# Nanobody recognition of a muconolactone isomerase domain protein

The target is a muconolactone isomerase domain-containing protein from a Myxococcales bacterium.

Target sequence: MRFLVISRQKPGLNDTQKQGLYQAVTAFHTNPGAVKVEADYALADRSGSYSVVDVPDRATLDAKMAAFAPFVTTEVLEVMPAAQG

Starting nanobody, numbered sequentially along the chain: QVQLQESGGGLVQAGDSLRLSCAASGRTDSIKPMGWFRQAPGKEREFVAGIVVSYGLTHYADFVKGRFTISRDNVKNTVYLQMNSLKPEDTAVYYCAAIAGVRDDGYNKPFIYWGQGTQVTVSS

The two are predicted to dock like this:
Amino acid sequence: MRFLVISRQKPGLNDTQKQGLYQAVTAFHTNPGAVKVEADYALADRSGSYSVVDVPDRATLDAKMAAFAPFVTTEVLEVMPAAQG
Amino acid sequence: QVQLQESGGGLVQAGDSLRLSCAASGRTDSIKPMGWFRQAPGKEREFVAGIVVSYGLTHYADFVKGRFTISRDNVKNTVYLQMNSLKPEDTAVYYCAAIAGVRDDGYNKPFIYWGQGTQVTVSS
Repeated sequence: MRFLVISRQKPGLNDTQKQGLYQAVTAFHTNPGAVKVEADYALADRSGSYSVVDVPDRATLDAKMAAFAPFVTTEVLEVMPAAQG
Repeated sequence: QVQLQESGGGLVQAGDSLRLSCAASGRTDSIKPMGWFRQAPGKEREFVAGIVVSYGLTHYADFVKGRFTISRDNVKNTVYLQMNSLKPEDTAVYYCAAIAGVRDDGYNKPFIYWGQGTQVTVSS
């Protein structure tokens, strides 16, 4: 299953929360598990990320995204190739 | 393939400053965590500082105590470590590191890429 994941840093994070987000990002890149990142962009204003991921199921994505929930707001959209769209 | 090349090391006196540079080339992404580690003779390699471009985040080891600053130029894919108020205890080989996913092999296996290291020697 393929998803577009848009994540933005919540407003008003203190330094401890920002360190928690740093740790969540580094932990994900160290061990993404069954999440295959097909595209990964930082927003130009550094407020967040825009990613396309391929995963076995939604539950796999949700489990990996749970570590981010205290720090970011996330929009997740199921997507497909627009080959003949 | 990511290649990392450090520069800017040298011999300085206690209290001096140095700026280390790490140029990344090859298949680089703007979102990958990058950072600096160091290794003194006979010791294990230890984390110094890290940077994540998404969310604008940095992290420092406790021994840094505000003396070092990490920054990144995403256009040049270069990471810097500004080291101020250097102490003899900072003497080490400093390594640049990057984590990069590999999309083409069907698995997102994290890779830790290391530079060759640059020697920093701080005399009293």

All structures here were computed, and the effect of each change was judged from the predicted interface, not measured.

## 1. Gly50Gln

Gly50, in the binder's CDR2, only grazed Tyr22 on a target helix. With glutamine in its place, the modelled interface deteriorated. The new side chain lay against Tyr22 and hydrogen-bonded to it, so the contacts alone did not explain the loss. The starting design remained the running best.

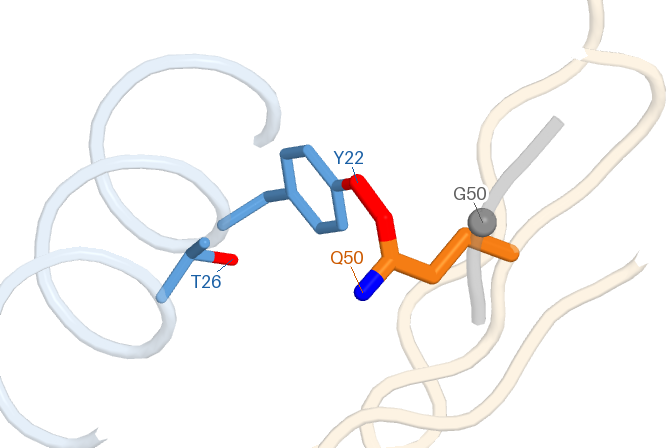
Gly50Gln beside target Tyr22 and Thr26, with the old side chain gray, the new one orange and target residues blue. Throughout, dashed lines are the polar contacts of just the one model drawn; the text counts only contacts that most of the models share.

## 2. Ile31Thr

Ile31, in CDR1, had no consistent contact with the target. Changing it to threonine was predicted to be tolerated, without clear gain. Thr31 hydrogen-bonded to target Asp40 and, through its backbone, to His29. Binder Ser54 also met target Ala42, while Pro110 left target Pro32. The small polar residue appeared to fit, but was not carried forward.

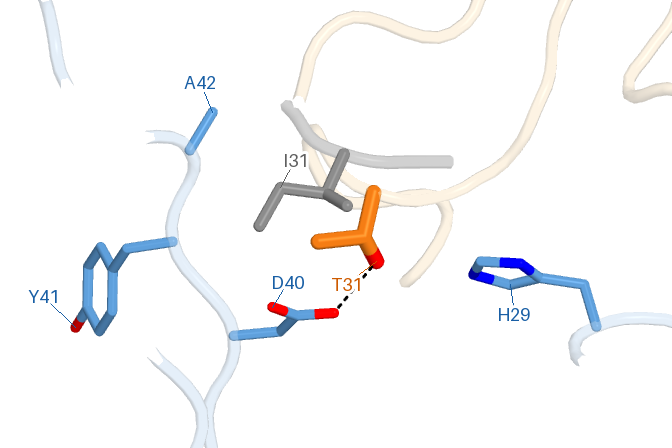
Ile31Thr with target His29, Asp40, Tyr41 and Ala42.

## 3. Gly50Ile

Isoleucine replaced the glycine that brushed target Tyr22. Predicted binding was much weaker than for the running best, and the complex could not be modelled reliably. Since glutamine had also fared poorly, this position probably had little room for a side chain, especially one branched near the backbone.

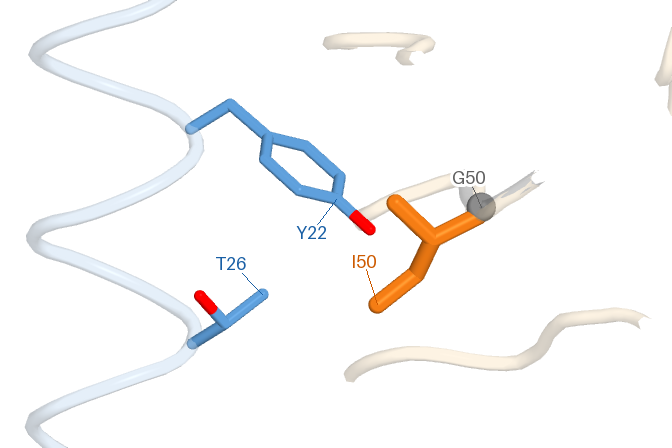
Gly50Ile overlaid on the earlier design's pose, with target Tyr22 and Thr26.

## 4. Ser54Pro

Ser54, in CDR2, lightly touched target Ala42, Arg46, Gly48 and Ser49. Proline left the modelled interface essentially unchanged in quality. It skimmed the same residues, although neighbouring Tyr55 lost its backbone hydrogen bond to target Gln9. The loop apparently accepted the rigid ring without profiting from it, and serine was retained.

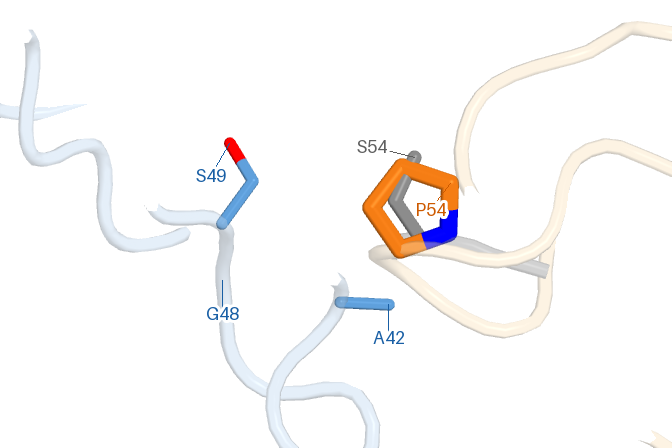
Ser54Pro with target Ala42, Gly48 and Ser49.

## 5. Leu57Asp

Leu57, in CDR2, rested against Lys18, Leu21 and Tyr22 of the target helix. Aspartate was predicted to be severely damaging, and no dependable binding arrangement emerged. Although a lysine lay nearby, the leucine and tyrosine offered a largely nonpolar surface, where a carboxylate would probably shed water without adequate compensation.

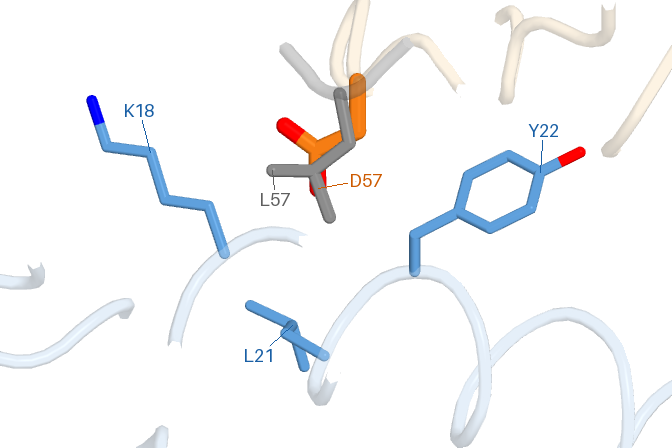
Leu57Asp overlaid on the earlier design's pose, with target Lys18, Leu21 and Tyr22.

## 6. Ile51Lys + Arg103Tyr

Ile51, in CDR2, made glancing contact with target Tyr22, while Arg103, in CDR3, lay against Glu38 on a target strand. Together the changes left predicted binding about the same. Tyr103 leaned on target Lys36, and Lys51 approached the like charge of target Arg46. Binder Tyr55 and Thr58 lost backbone hydrogen bonds to target Gln9 and Gln19, respectively. Gains and losses may have cancelled, and neither change was kept.

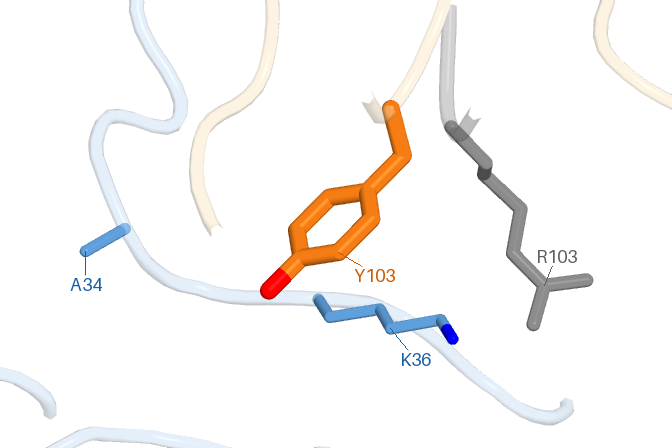
Arg103Tyr with target Ala34 and Lys36, the old binder overlaid on the new pose.

## 7. Tyr55Asn + Arg103Tyr

Tyr55, in CDR2, nestled among target Ser7, Arg8, Gln9, Leu21, Val25, Ser47, Gly48 and Val72, with backbone hydrogen bonds to Gln9 and Arg46. Arg103 touched target Glu38. The modelled interface deteriorated sharply with this pair, leaving the binder's placement uncertain. Loss of the well-surrounded ring was the likelier cause, since Tyr103 had been tolerated in design 6, but the pair did not isolate it.

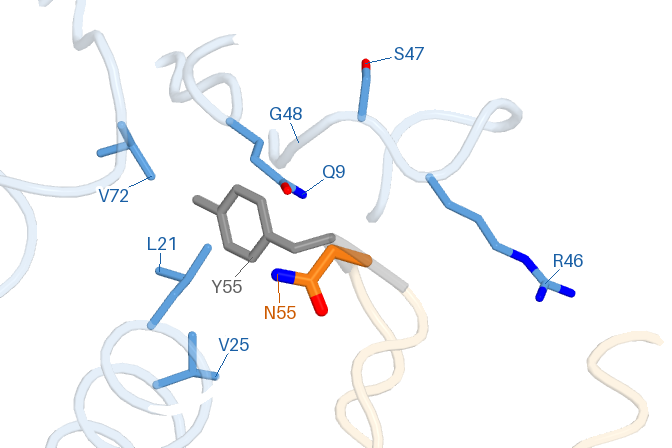
Tyr55Asn overlaid on the earlier design's pose, with target Gln9, Leu21, Val25, Arg46, Gly48 and neighbours.

## 8. Gly101Trp

Gly101, in CDR3, made no lasting contact with the target. Tryptophan was predicted to strengthen binding. Its indole settled against target Phe28, His29, Pro32 and Val37, and it hydrogen-bonded to the His29 backbone. Binder Ile99 shifted from His29 to Thr30, and Asn108 gained contact with Val37. The large ring probably covered an unused, mostly nonpolar patch between helix and strand. This design became the running best.

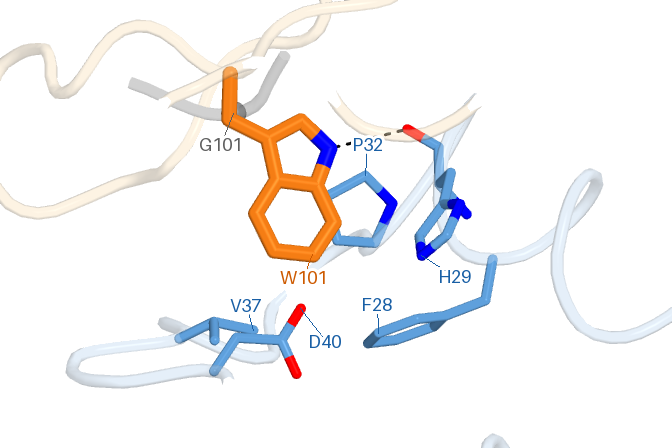
Gly101Trp with target Phe28, His29, Pro32, Val37 and Asp40.

## 9. Tyr55Asn

In the running best, Tyr55 still sat among the same target residues, including Leu21, Val25 and Gly48. Asparagine alone made predicted binding far weaker, with no trustworthy model of the complex. This change was therefore sufficient for a loss like that of design 7, probably because a short amide could not replace the broad aromatic surface.

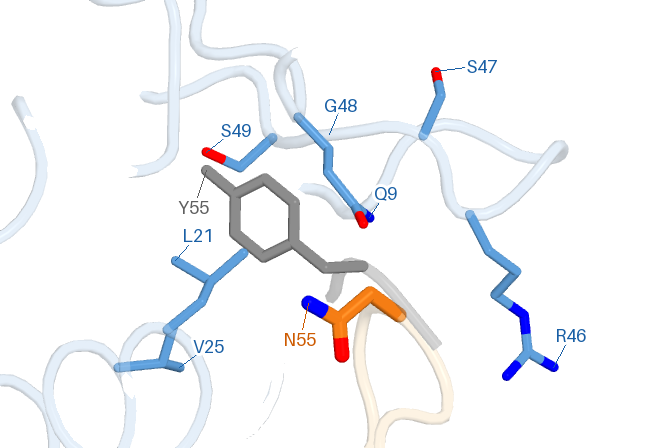
Tyr55Asn overlaid on the earlier design's pose, with target Gln9, Leu21, Val25, Arg46, Gly48 and neighbours.

## 10. Pro33Asn

Pro33, in CDR1, rested on Thr26 and His29 of the target helix. With asparagine, the modelled interface improved greatly. Asn33 hydrogen-bonded to both residues, and binder Ile99 regained His29. CDR2 also resettled: Val53 and Ser54 formed backbone hydrogen bonds to target Arg46, while Tyr55 withdrew from Ser7, Arg8 and Gln9. An amide able to donate and accept hydrogen bonds probably suited the two polar partners better than proline had. The change joined Trp101 in the running best.

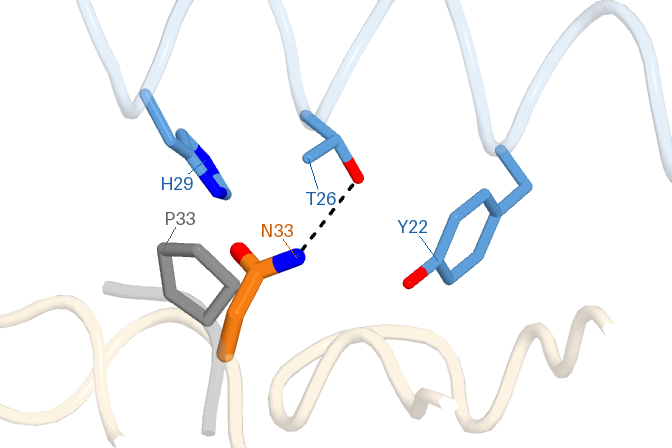
Pro33Asn with target Tyr22, Thr26 and His29.

## 11. Gly50Arg

Gly50, still at the fringe of target Tyr22, was changed to arginine. This was predicted to weaken binding. Arg50 touched and hydrogen-bonded to Tyr22, and binder Tyr55 recovered some earlier contacts, but the hydrogen bonds from Asn33 to target Thr26 and from Ser54 to target Arg46 disappeared. As with glutamine and isoleucine, added bulk seemed to disturb the surrounding fit. Glycine stayed.

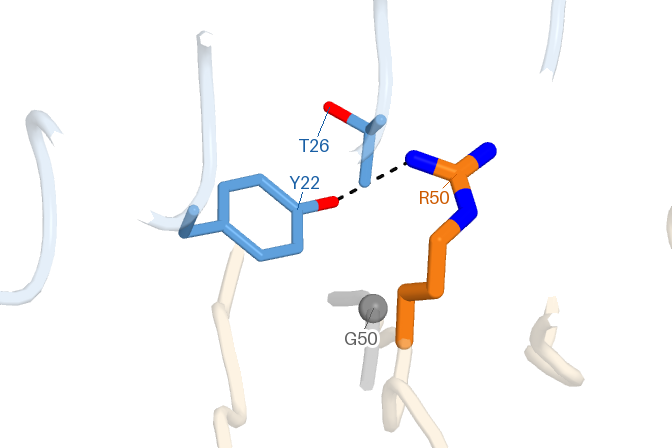
Gly50Arg with target Tyr22 and Thr26.

## 12. Gly106Arg + Asn108Tyr

In CDR3, Gly106 grazed target Val37 and Glu38, and Asn108 hydrogen-bonded to the Val37 backbone. The pair was predicted to be advantageous. Arg106 formed salt bridges with target Glu38 and Asp54, despite the nearby positive charge of Arg2. Tyr108 kept the backbone-to-backbone bond with Val37 and lay along Val37, Glu38 and Ala39. Binder Tyr107 gained contacts with Val37 and Asp54, and Trp101 with Pro32. Charge pairing and wider coverage of the strands could both have helped, though their shares were not separable. Both changes entered the running best.

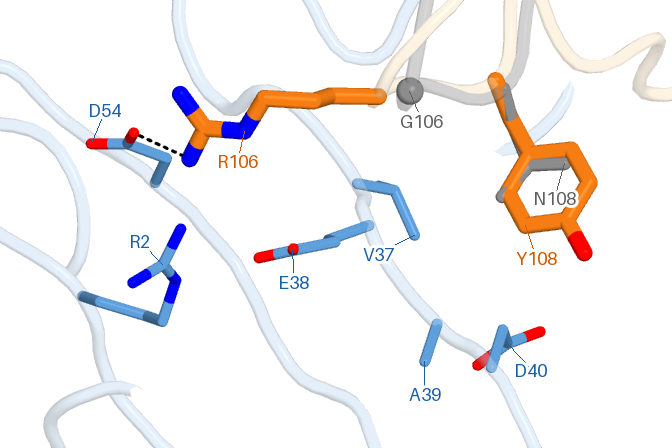
Gly106Arg + Asn108Tyr with target Arg2, Val37, Glu38, Ala39, Asp40 and Asp54.

## 13. Tyr55Ser

Tyr55 now lay against target Ala42, Arg46 and Gly48. Predicted binding was far weaker with serine, and the binder could not be placed with confidence. Even with fewer partners than at the start, the position apparently needed more than a small polar side chain.

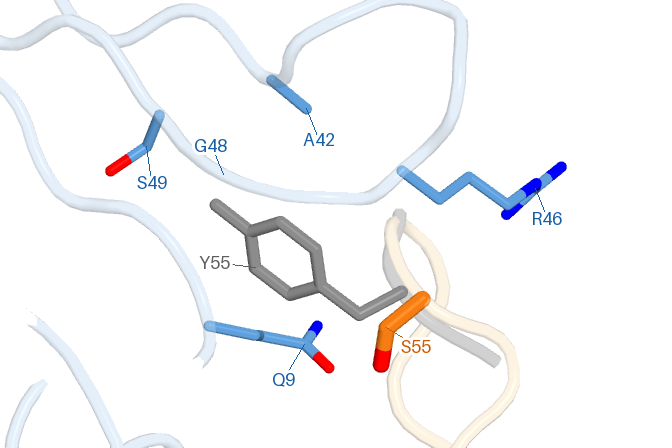
Tyr55Ser overlaid on the earlier design's pose, with target Gln9, Ala42, Arg46, Gly48 and Ser49.

## 14. Asn33His + Ile99Tyr

Asn33 hydrogen-bonded to target Thr26 and His29, and Ile99, in CDR3, leaned on His29. When both were changed, the modelled interface deteriorated. His33 touched both of asparagine's partners but bonded only to His29. Tyr99 merely brushed target Thr30, which binder Pro110 no longer contacted. Either larger residue may have spoiled the fit along the helix, and the running best stood.

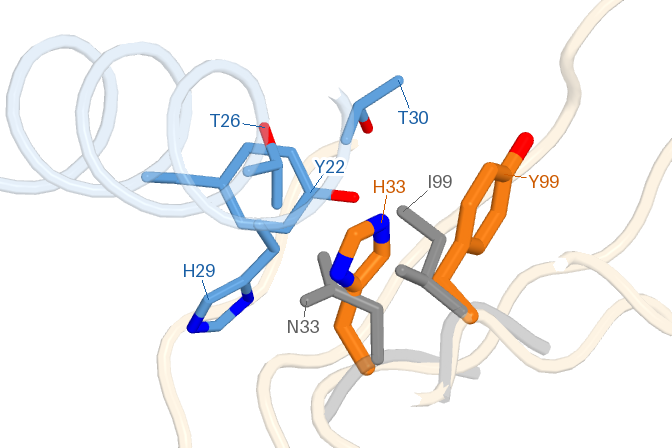
Asn33His + Ile99Tyr with target Tyr22, Thr26, His29 and Thr30.

## 15. Val52Leu + Leu57Val

In CDR2, Val52 touched target Tyr22 and Val25, and Leu57 touched Leu21 and Tyr22. Exchanging the two side chains was predicted to be damaging. Both kept their partners, Val57 added target Lys18, and binder Tyr55 moved from Ala42 toward Gln9, Leu21 and Val25. However, Asn33 lost its hydrogen bond to target His29, and Ser54 its bond to Arg46. Shape probably mattered here as well as hydrophobicity, and the pair was set aside.

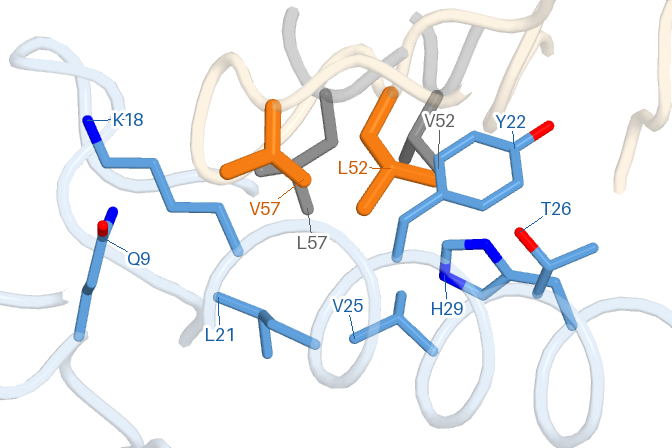
Val52Leu + Leu57Val with target Lys18, Leu21, Tyr22, Val25 and neighbours.

## 16. Val52Ala + Pro110Tyr

Val52 lay against target Tyr22 and Val25, and Pro110, in CDR3, against Thr30 and Pro32. The two changes were predicted to weaken binding greatly. Ala52 no longer reached Val25, and Tyr110 instead met target His29 and hydrogen-bonded to Asp40. Binder Tyr55, Trp101 and Tyr107 lost contact with target Arg46, Pro32 and Val37, respectively. A gap at the helix, a displaced CDR3 or both could have been responsible.

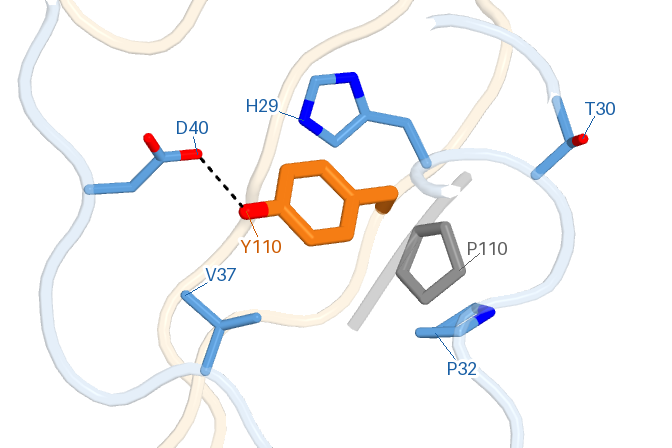
Pro110Tyr with target His29, Thr30, Pro32, Val37 and Asp40.

## 17. Tyr55Phe

Tyr55, against target Ala42, Arg46 and Gly48, was changed to phenylalanine, removing its hydroxyl. Predicted binding held roughly steady. Phe55 kept Arg46 and Gly48, and binder Leu57 gained target Lys18. Set beside the asparagine and serine results, this suggested that the ring mattered and the hydroxyl was dispensable. The running best kept tyrosine.

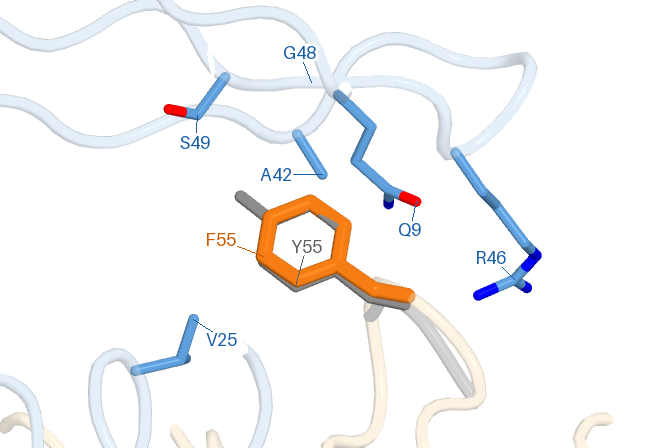
Tyr55Phe with target Gln9, Val25, Ala42, Arg46, Gly48 and Ser49.

## What the predictions favor

The best overall was design 12, carrying Pro33Asn + Gly101Trp + Gly106Arg + Asn108Tyr. Its interface was modelled with confidence, and its predicted binding was much stronger than that of the starting nanobody.

Final sequence: QVQLQESGGGLVQAGDSLRLSCAASGRTDSIKNMGWFRQAPGKEREFVAGIVVSYGLTHYADFVKGRFTISRDNVKNTVYLQMNSLKPEDTAVYYCAAIAWVRDDRYYKPFIYWGQGTQVTVSS

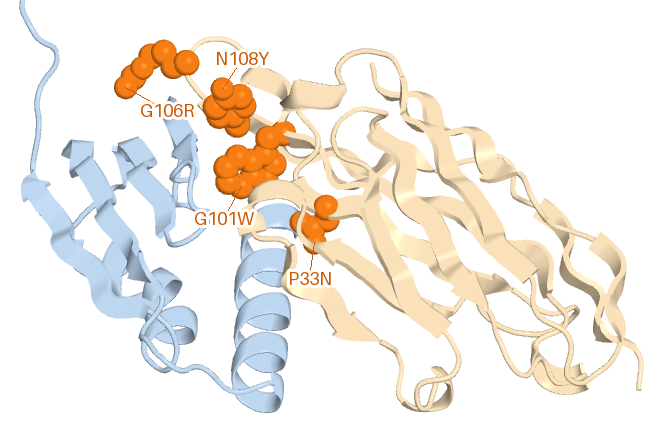
The final complex, with the target pale blue, the binder pale orange and side chains that differ from the start as orange spheres.

Along the target's helix, the predictions favored nonpolar Val52 and Leu57 against Leu21, Tyr22 and Val25, followed by a compact hydrogen-bonding residue, Asn33, at Thr26 and His29. Binder Ile99 and Pro110 covered the helix end, and Lys32 paired with target Asp40. Beside target Arg46 and Gly48, binder position 55 called for an aromatic ring, either tyrosine or phenylalanine.

In CDR3, the predictions favored a large aromatic, Trp101, on the target patch formed by Phe28, His29, Pro32 and Val37. They also favored, as a pair, positively charged Arg106 facing target Glu38 and Asp54 and aromatic Tyr108 along the Val37 strand.

They argued against replacing binder Gly50 with bulkier residues, placing an acid at 57, or putting small polar residues at 55. The paired changes that resized positions 33 and 99, 52 and 57, or 52 and 110 were also disfavored. New contacts alone did not guarantee a better modelled interface, particularly when established hydrogen bonds were lost elsewhere.